# Nanobody design against a Brevibacillus (2Fe-2S)-binding protein

Target, a Brevibacillus (2Fe-2S)-binding protein or one domain of it: MGAEQIPVKVKHAGTTEEILVRRGENLLMAMVDAGLPVAYHCTTGKCTTCRLRMEIPAGSAALPCDTERYRLGEQAIAQGIRLACRVFVEGPMQVDLELSY

Starting nanobody (VHH): QVQLQESGGGLVQPGGSLRLSCAASGRTISGISMSWFRQAPGKEREFVAVAFSSGDNAFYADSVQGRFTVSRDDAKNTVYLQMNSLKPEDTAVYYCAISIPSLTGLAENYWGQGTQVTVSA

Predicted complex (target, then binder):
Amino acid sequence: MGAEQIPVKVKHAGTTEEILVRRGENLLMAMVDAGLPVAYHCTTGKCTTCRLRMEIPAGSAALPCDTERYRLGEQAIAQGIRLACRVFVEGPMQVDLELSY
Amino acid sequence: QVQLQESGGGLVQPGGSLRLSCAASGRTISGISMSWFRQAPGKEREFVAVAFSSGDNAFYADSVQGRFTVSRDDAKNTVYLQMNSLKPEDTAVYYCAISIPSLTGLAENYWGQGTQVTVSA
């Protein structure tokens, strides 16, 4: 609980808000806990309901995992699309809840 | 193939200013975040600032907030770090970095060679 708090900027409804996420926490769960209207049906990456466009700077999260590569495909990943349930926050990043892909 | 080249480092007195540049080649930085990190001797590399792909959208480490400003010029494929009110604690090698998503999964993060900033009386 005294762990490092990392800002995540979330674009929603034409505005940007900032949530604070503990380092290493799951991005999807952090957004759900913050009351943001993020869609999901699973938490393991077996579906693509939590796919969102994100800007993840170097070091702010691990690179896309095998599940993400398989489920999303090369074109979506190259456009910055990730599965929120597979992203664990290590540094500041930006997430867009309004764009569909 | 992406290459990042930092410049603008040097020796400066406490309270002074420096402006670092990071020029990218091999790929446009449009749509991609660009970050600054630094590493002091004997310490782990630490985050300094990030310029997100949209204009004035930036984030700073607490230790530099209010003193450093990151900016970008997408037309020149370059990001800048304006460092004001420098302190001896800012002495480090400064690196710029980008992360490019790729299906290959190899070498997804790209780092520059670094530029030395030394702040001493």
């Amino acid at each position: 609980m005294g762990a490092e708090q990392i800002p995540v900027k979330v674009k929603h409804a034409g505005t940007t808000e900032e949530i604070l996420v503990r380092r290493g926490e799951n991005l999807l769960m952090a957004m759900v806990d913050a009351g943001l209207p993020v869609a999901y049906h699973c938490t393991t990456g077996k579906c693509t309901t939590c796919r969102l466009r994100m800007e993840i700077p170097a070091g702010s999260a691990a690179l896309p995992c095998d599940t993400e590569r398989y489920r999303l495909g090369e074109q979506a990943i190259a456009q910055g699309i990730r599965l929120a349930c597979r992203v664990f926050v290590e540094g500041p990043m930006q997430v867009d809840l309004e764009l569909s892909y | 193939q992406v290459q990042l080249q930092e410049s603008g480092g040097g020796l400066v007195q406490p309270g002074g200013s420096l402006r670092l540049s990071c020029a990218a080649s091999g790929r446009t930085i449009s749509g991609i975040s660009m970050s600054w990190f630094r590493q002091a001797p004997g310490k782990e590399r630490e985050f300094v600032a990030v310029a997100f792909s949209s204009g004035d959208n930036a984030f700073y480490a607490d230790s530099v907030q209010g003193r450093f400003t990151v900016s970008r010029d997408d037309a020149k494929n370059t990001v800048y770090l304006q460092m004001n009110s420098l302190k001896p604690e800012d002495t480090a090698v400064y690196y710029c970095a980008i992360s490019i998503p790729s299906l290959t999964g190899l070498a997804e993060n790209y780092w520059g060679q670094g530029t030395q900033v030394t702040v001493s009386a």

The site on the target includes strand residues Pro7, Lys9, Glu55, Met93 and Gln94, loop residues Pro57, Ala58, Leu63, Pro64 and Pro92, and helical residues Arg69, Glu74 and Ile77. The nanobody's CDR1 and CDR2 meet the region around Glu55 and Pro57, while CDR3 extends from Ala58 toward the helical side.

Every structure and every effect on binding described here comes from computation, not experiment. Residues are numbered sequentially along each chain, without an antibody numbering scheme. All mutations are in the nanobody, and each variant is compared with its parent, the best design up to that point.

## 1. Ser53→Tyr and Leu103→Pro

This pair is predicted to be harmful, and the starting design remains the parent. There, Ser53 in CDR2 hydrogen-bonds to target Glu55 through both backbone and side chain, while Leu103 in CDR3 rests against target Arg69 and Glu74. The variant cannot be placed reliably on the target. Tyrosine may be too long to reproduce serine's bond, and proline may distort CDR3, but their effects cannot be separated.

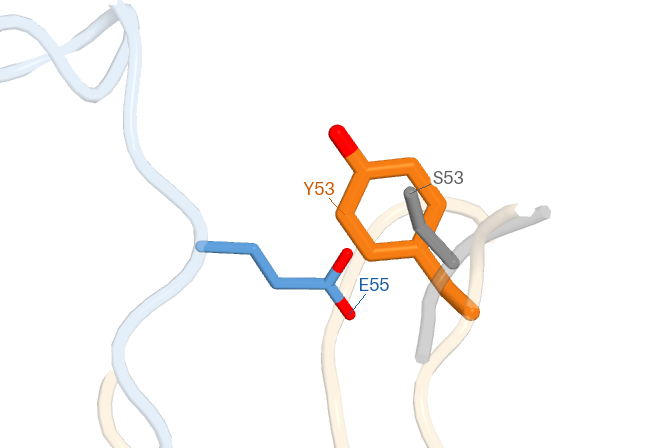
Ser53→Tyr beside target Glu55, with the old side chain in gray, the new one in orange and the target in blue. Here and below, any dashes link polar atoms that lie close in one sampled model; the text follows the consensus of the predictions, so the two can differ.

## 2. Phe52→Met and Ala58→Gln

Together these CDR2 mutations are predicted to be strongly beneficial, and the variant becomes the parent. Met52 keeps the phenylalanine's contacts with target Glu55, Pro57 and Met93 but gives up Gln94. Nanobody residue 58 only grazes target Lys9, before and after, and Leu106 in CDR3 gains contact with target Arg69. A flexible methionine may fit this patch better than a rigid ring, although neither mutation is tested alone.

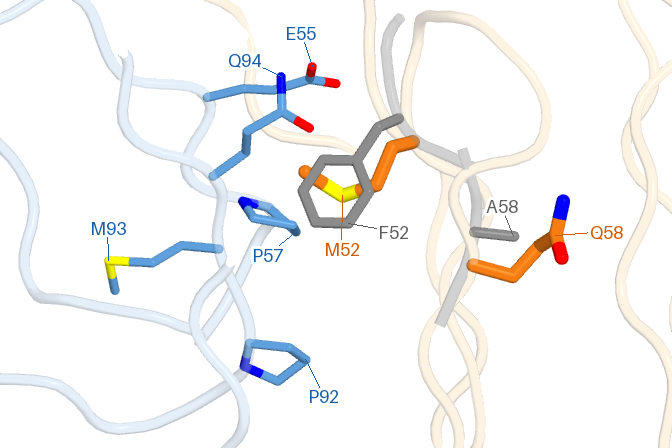
Phe52→Met and Ala58→Gln, with target Glu55, Pro57, Pro92, Met93 and Gln94.

## 3. Ser35→Asp

Aspartate at this CDR1 position is predicted to be highly deleterious, so it is dropped. Ser35 lies at the edge of contact with target Pro57 and Ala58, and the variant has no dependable binding mode. Neither target side chain can pair with a carboxylate, so the cost may come from burying an unpartnered charge.

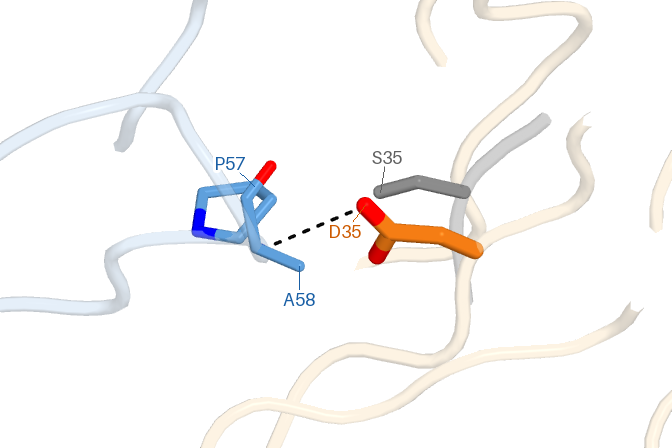
Ser35→Asp near target Pro57 and Ala58.

## 4. Ala107→Phe

The mutation is predicted to be harmful, and Ala107 stays. In the parent, this CDR3 alanine touches target Pro64. Phenylalanine keeps that contact and also reaches target Ile77 and Ala78, so the contacts alone do not explain the loss. The ring may be an awkward shape for this nonpolar patch.

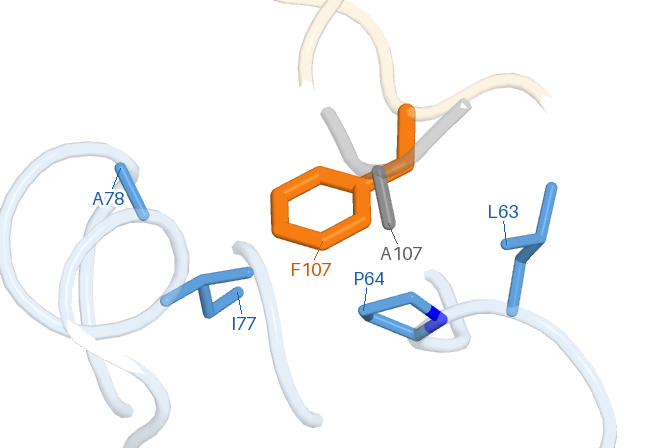
Ala107→Phe among target Leu63, Pro64, Ile77 and Ala78.

## 5. Ser53→Phe and Ser102→Arg

This variant is predicted to be deleterious and is set aside. Phe53 retains the backbone hydrogen bond to target Glu55 but has no hydroxyl for the side-chain bond. Arg102 in CDR3 brushes target Glu74 and Ala78, where serine made no lasting contact. New backbone bonds from nanobody Ser54 to target Glu55 and Gln94 do not make up the difference. The missing hydroxyl is a plausible cause, though the arginine may contribute.

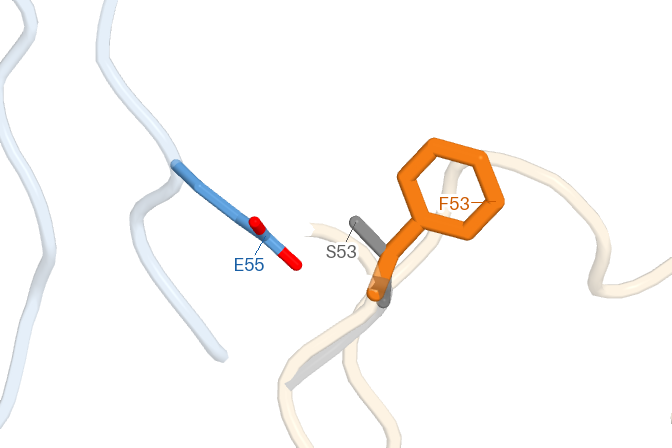
Ser53→Phe next to target Glu55.

## 6. Ser35→Leu and Asn57→Thr

The combination is predicted to be very harmful, and the parent is unchanged. Asn57 in CDR2 hydrogen-bonds to target Lys9 and Gln94 and also lies against Lys9. The shorter threonine may fail to reach these partners, while leucine may crowd the space beside target Pro57 and Ala58. Either could explain why the variant has no convincing position on the target.

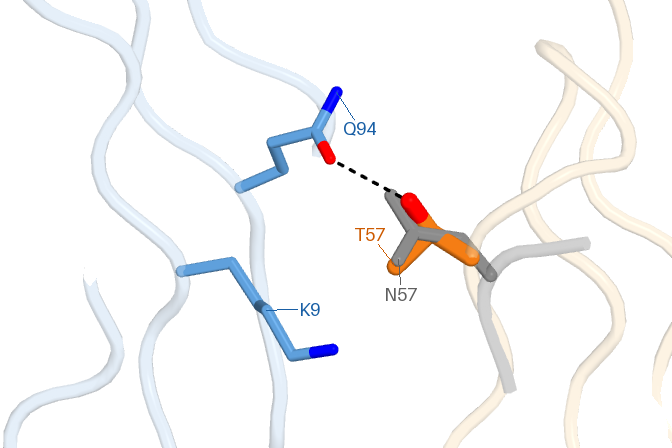
Asn57→Thr with target Lys9 and Gln94.

## 7. Ser33→Ala

Removing this CDR1 hydroxyl is predicted to be helpful, and the variant takes over as parent. Ser33 contacts target Pro57 but, in the outgoing parent, lacks the backbone hydrogen bond to target Glu55 seen in the starting design. Ala33 restores that bond and sits against both residues. A small nonpolar side chain probably lets the backbone settle closer.

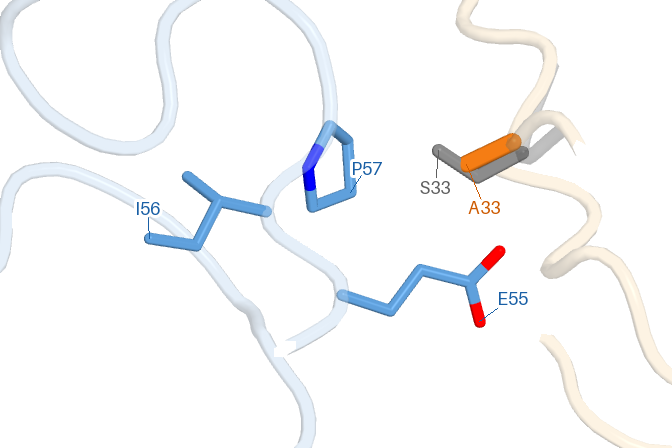
Ser33→Ala beside target Glu55, Ile56 and Pro57.

## 8. Ala33→Tyr

Tyrosine at the same position is predicted to be severely deleterious, so Ala33 is retained. The alanine's close fit against target Glu55 and Pro57 gives way to a complex too uncertain to interpret. With the backbone near enough to hydrogen-bond to Glu55, there is probably no room for an aromatic ring.

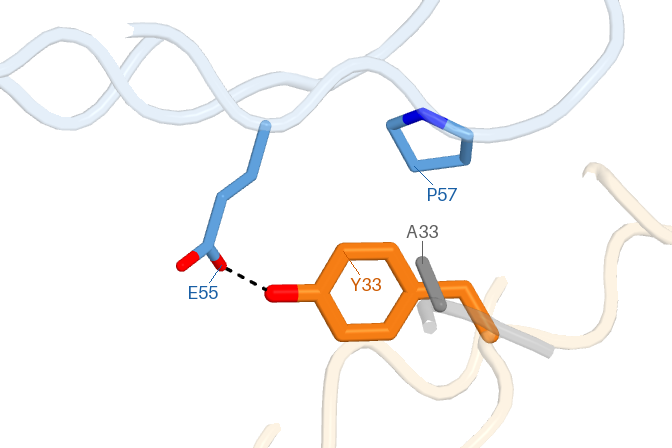
Ala33→Tyr with target Glu55 and Pro57.

## 9. Gly105→Val

This CDR3 mutation is predicted to be neutral and is not adopted. Gly105 skims target Arg69, Glu74 and Ile77, and valine makes similarly faint contact with Arg69 and Glu74. The position appears to accept a branched side chain without gaining useful packing from it.

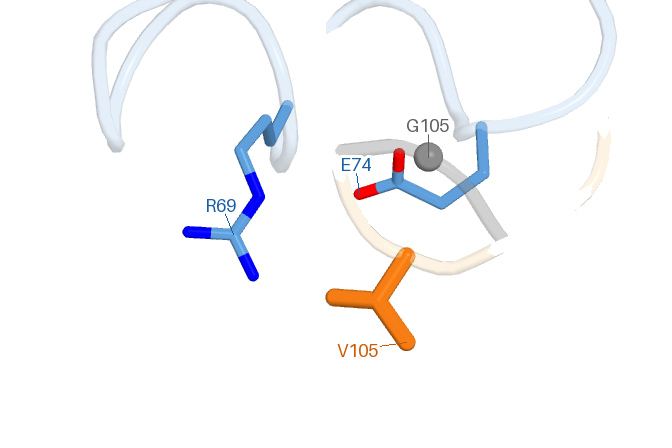
Gly105→Val near target Arg69 and Glu74.

## 10. Met52→Ile

Swapping these hydrophobic residues is predicted to be highly harmful, and Met52 stays. Methionine lies across target Glu55, Pro57 and Met93, whereas the isoleucine variant cannot be modelled in place with confidence. Isoleucine is shorter and branches next to the backbone, unlike either methionine or the original phenylalanine. Shape therefore seems to matter here as well as hydrophobicity.

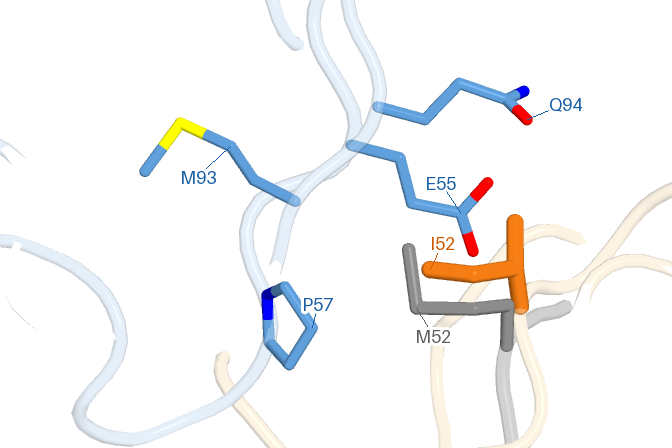
Met52→Ile among target Glu55, Pro57, Met93 and Gln94.

## 11. Ile32→Tyr and Ala107→Leu

These mutations are jointly predicted to be beneficial, and both pass into the new parent. Residue 32 in CDR1 stays marginal to target Glu55. Leu107 extends the alanine's contact with target Pro64 to Leu63 and Ile77, and neighbouring Leu106 gains contact with target Glu74. Leucine may suit this nonpolar patch better than the phenylalanine of variant 4, which favored Ala78 over Leu63. The contacts point to Leu107, but a contribution from Tyr32 cannot be excluded.

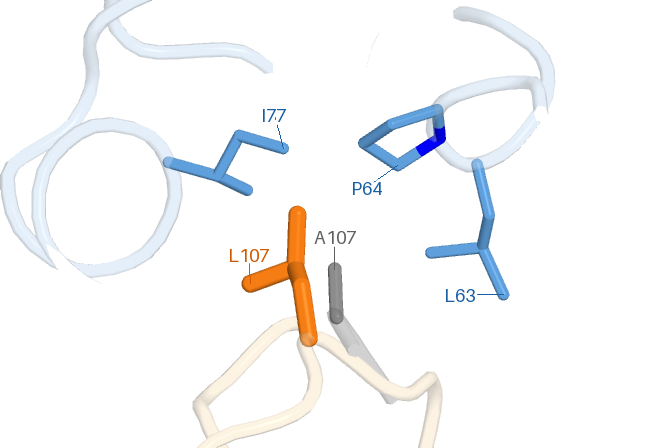
Ala107→Leu against target Leu63, Pro64 and Ile77.

## 12. Glu108→Lys

Reversing this CDR3 charge is predicted to be harmless but brings no gain, so the parent keeps Glu108. Glutamate and lysine alike only graze target Leu63. Neither has a charged partner on the target, which probably explains the indifference.

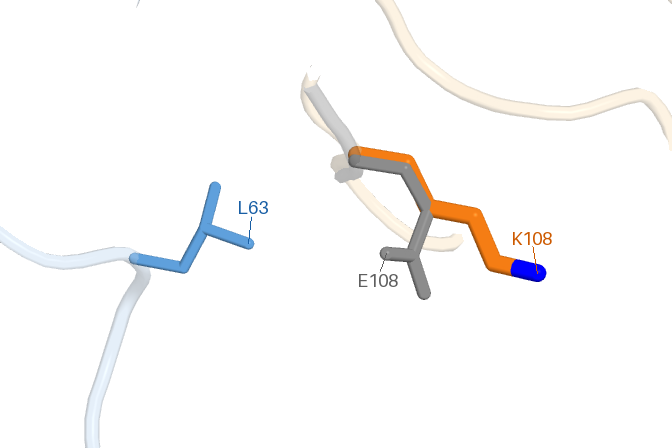
Glu108→Lys beside target Leu63.

## 13. Gln58→Thr

The substitution is predicted to be neutral, and Gln58 remains. This CDR2 glutamine has no persistent contact with the target, and threonine just reaches target Lys9. Such tolerance hints that Met52 mattered more in variant 2, without proving it.

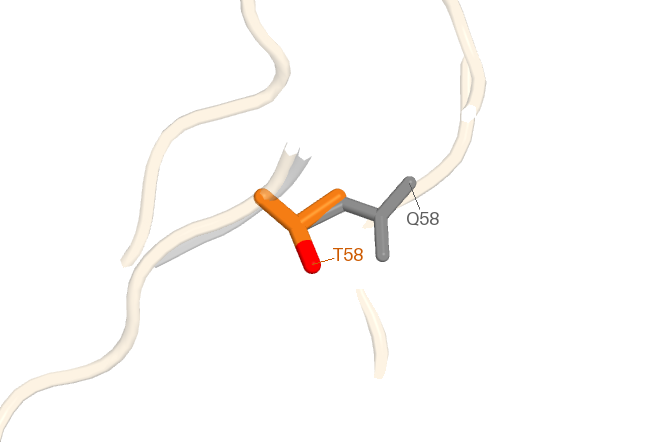
Gln58→Thr, with no target residue near enough to be drawn.

## 14. Ser35→Arg and Leu107→Phe

This variant is predicted to be strongly deleterious and is discarded. No reliable complex emerges, so the new contacts are unknown. Arginine brings bulk and charge to the spot beside target Pro57 and Ala58, while phenylalanine replaces the leucine that spans target Leu63, Pro64 and Ile77. Phe107 still allowed a defined complex in variant 4, which casts more suspicion on Arg35.

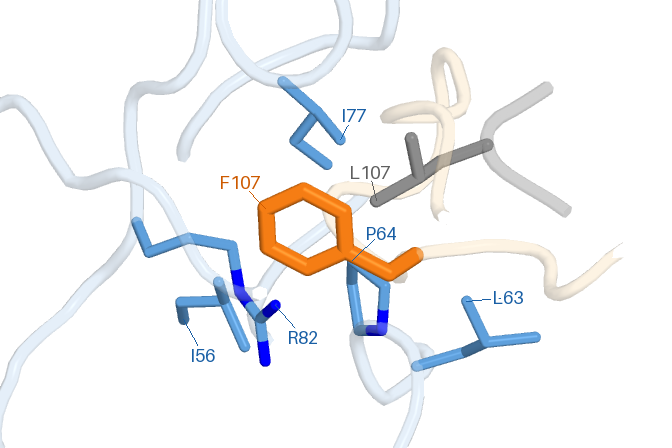
Leu107→Phe, overlaid on the parent's pose, with target Ile56, Leu63, Pro64, Ile77 and Arg82.

## 15. Ser35→Arg and Leu107→Ile

This pairing is also predicted to be very harmful, leaving the parent in place. Isoleucine preserves the size and nonpolar character of the leucine facing target Leu63, Pro64 and Ile77, yet the binding mode is again unresolved. Arg35, shared with variant 14, is the likelier cause, though isoleucine's different branching is never tested alone.

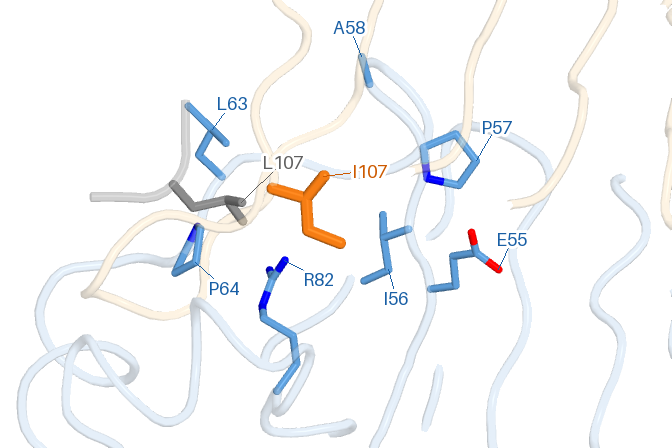
Leu107→Ile, overlaid on the parent's pose, with nearby target residues including Pro57, Ala58, Leu63 and Pro64.

## 16. Tyr32→Phe and Leu107→Glu

The two changes are predicted to be deleterious, and neither is kept. Phe32, like tyrosine, is peripheral to target Glu55. Glu107 loses target Pro64 and Ile77 and only brushes Leu63. Elsewhere, nanobody Leu106 leaves target Glu74 and Asn109 leaves target Leu63, although Phe59 gains target Met93. A carboxylate facing the nonpolar patch probably loosens CDR3, but its effect is not isolated from that of Phe32.

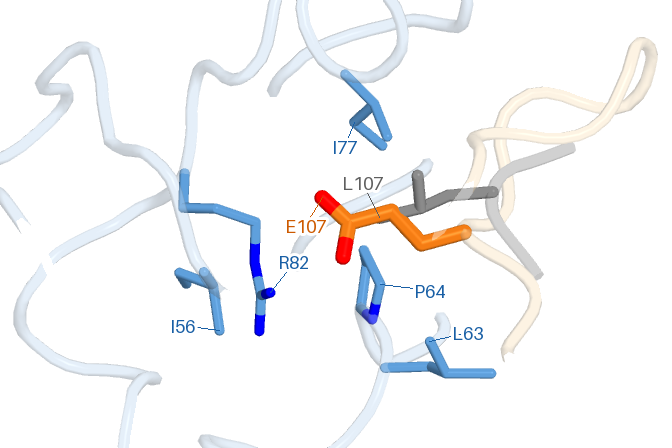
Leu107→Glu with target Ile56, Leu63, Pro64, Ile77 and Arg82.

## 17. Ser54→Glu and Ser99→Asn

On balance this pair is predicted to be neutral, so the parent stands. Residue 54 in CDR2 makes no regular target contact as either serine or glutamate. Asn99 in CDR3 takes over serine's contact with target Ala58, while nanobody Leu107 loses target Leu63 without an evident net cost. Both positions seem to tolerate these somewhat larger polar side chains.

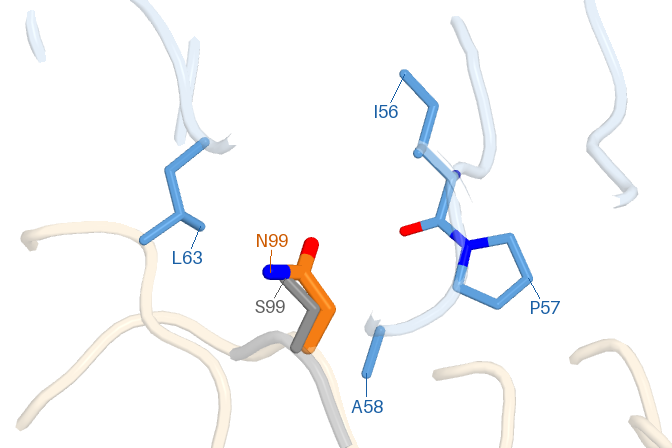
Ser99→Asn near target Ile56, Pro57, Ala58 and Leu63.

## 18. Leu106→Tyr

Tyrosine here is predicted to be harmless, though no improvement, and Leu106 is kept. Both side chains lie against target Glu74, and the added hydroxyl finds no hydrogen-bond partner on the target. This part of CDR3 appears to accept either an aliphatic or an aromatic group.

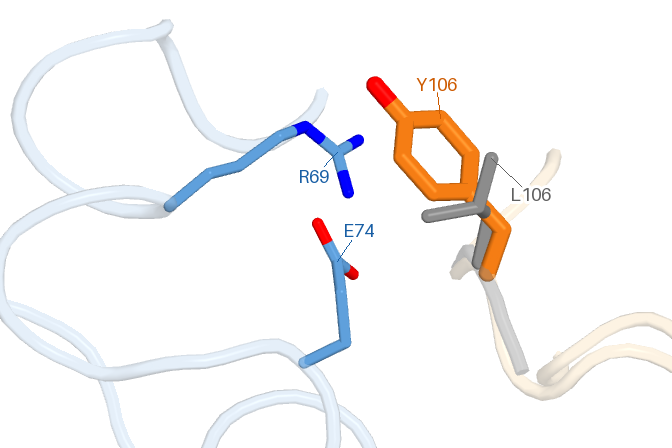
Leu106→Tyr beside target Arg69 and Glu74.

## 19. Ser35→Thr and Ile98→Thr

The double mutation is predicted to be neutral and is not carried forward. Thr35 keeps serine's light touch on target Pro57 and Ala58, and Thr98 in CDR3 stays as marginal to target Ala58 as isoleucine was. Set against the variants carrying aspartate, leucine or arginine, this suggests that position 35 accepts a small, uncharged side chain.

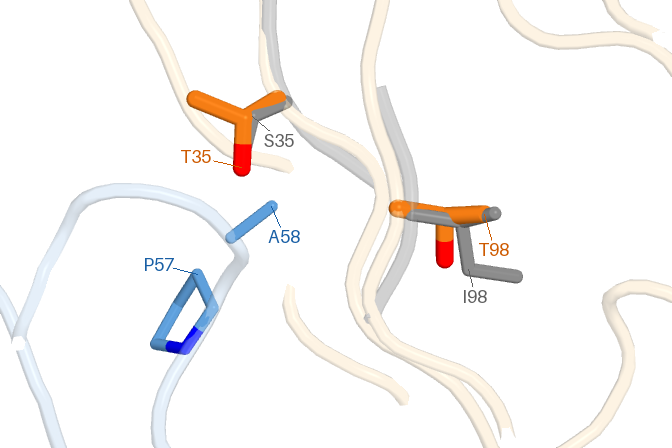
Ser35→Thr and Ile98→Thr with target Pro57 and Ala58.

## The final design

The best design overall is variant 11, which carries Ile32→Tyr, Ser33→Ala, Phe52→Met, Ala58→Gln and Ala107→Leu. It is predicted to bind far better than the starting nanobody, and its interface is modelled with confidence.

Final sequence: QVQLQESGGGLVQPGGSLRLSCAASGRTISGYAMSWFRQAPGKEREFVAVAMSSGDNQFYADSVQGRFTVSRDDAKNTVYLQMNSLKPEDTAVYYCAISIPSLTGLLENYWGQGTQVTVSA

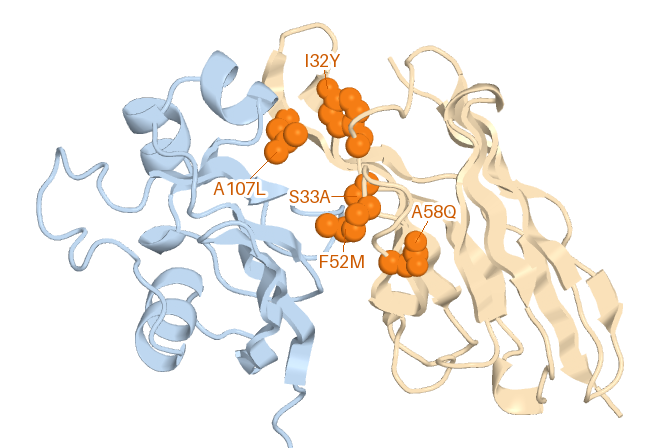
The whole final complex, with the target in pale blue, the nanobody in pale orange and the side chains that differ from the start as orange spheres.

## What this target wants from a binder

The predictions favor a close fit around target Glu55 and Pro57. On the nanobody, that means a small alanine at 33, a flexible methionine at 52 and a serine at 53 that bonds to Glu55 through backbone and hydroxyl. Position 35 is best kept as serine or threonine. Nanobody Asn57 supplies hydrogen bonds to target Lys9 and Gln94, though its importance is never tested alone. Unvaried residues complete this face: Val50 meets target Pro57, Phe37 meets target Ala58 and Gly59, and Phe47 and Phe59 meet target Pro92.

In CDR3, the predictions favor a medium-sized aliphatic side chain at 107, with leucine covering target Leu63, Pro64 and Ile77. Leucine or tyrosine at 106 serves against target Glu74. Nanobody positions 54, 58, 98, 99, 105 and 108 tolerate the substitutions tried, without predicted gain.

The clearest things to avoid are aspartate at 35, tyrosine at 33, isoleucine at 52 and phenylalanine at 107, each predicted to be harmful on its own. Paired mutations also argue, less directly, against leucine or arginine at 35, aromatic rings at 53 and glutamate at 107.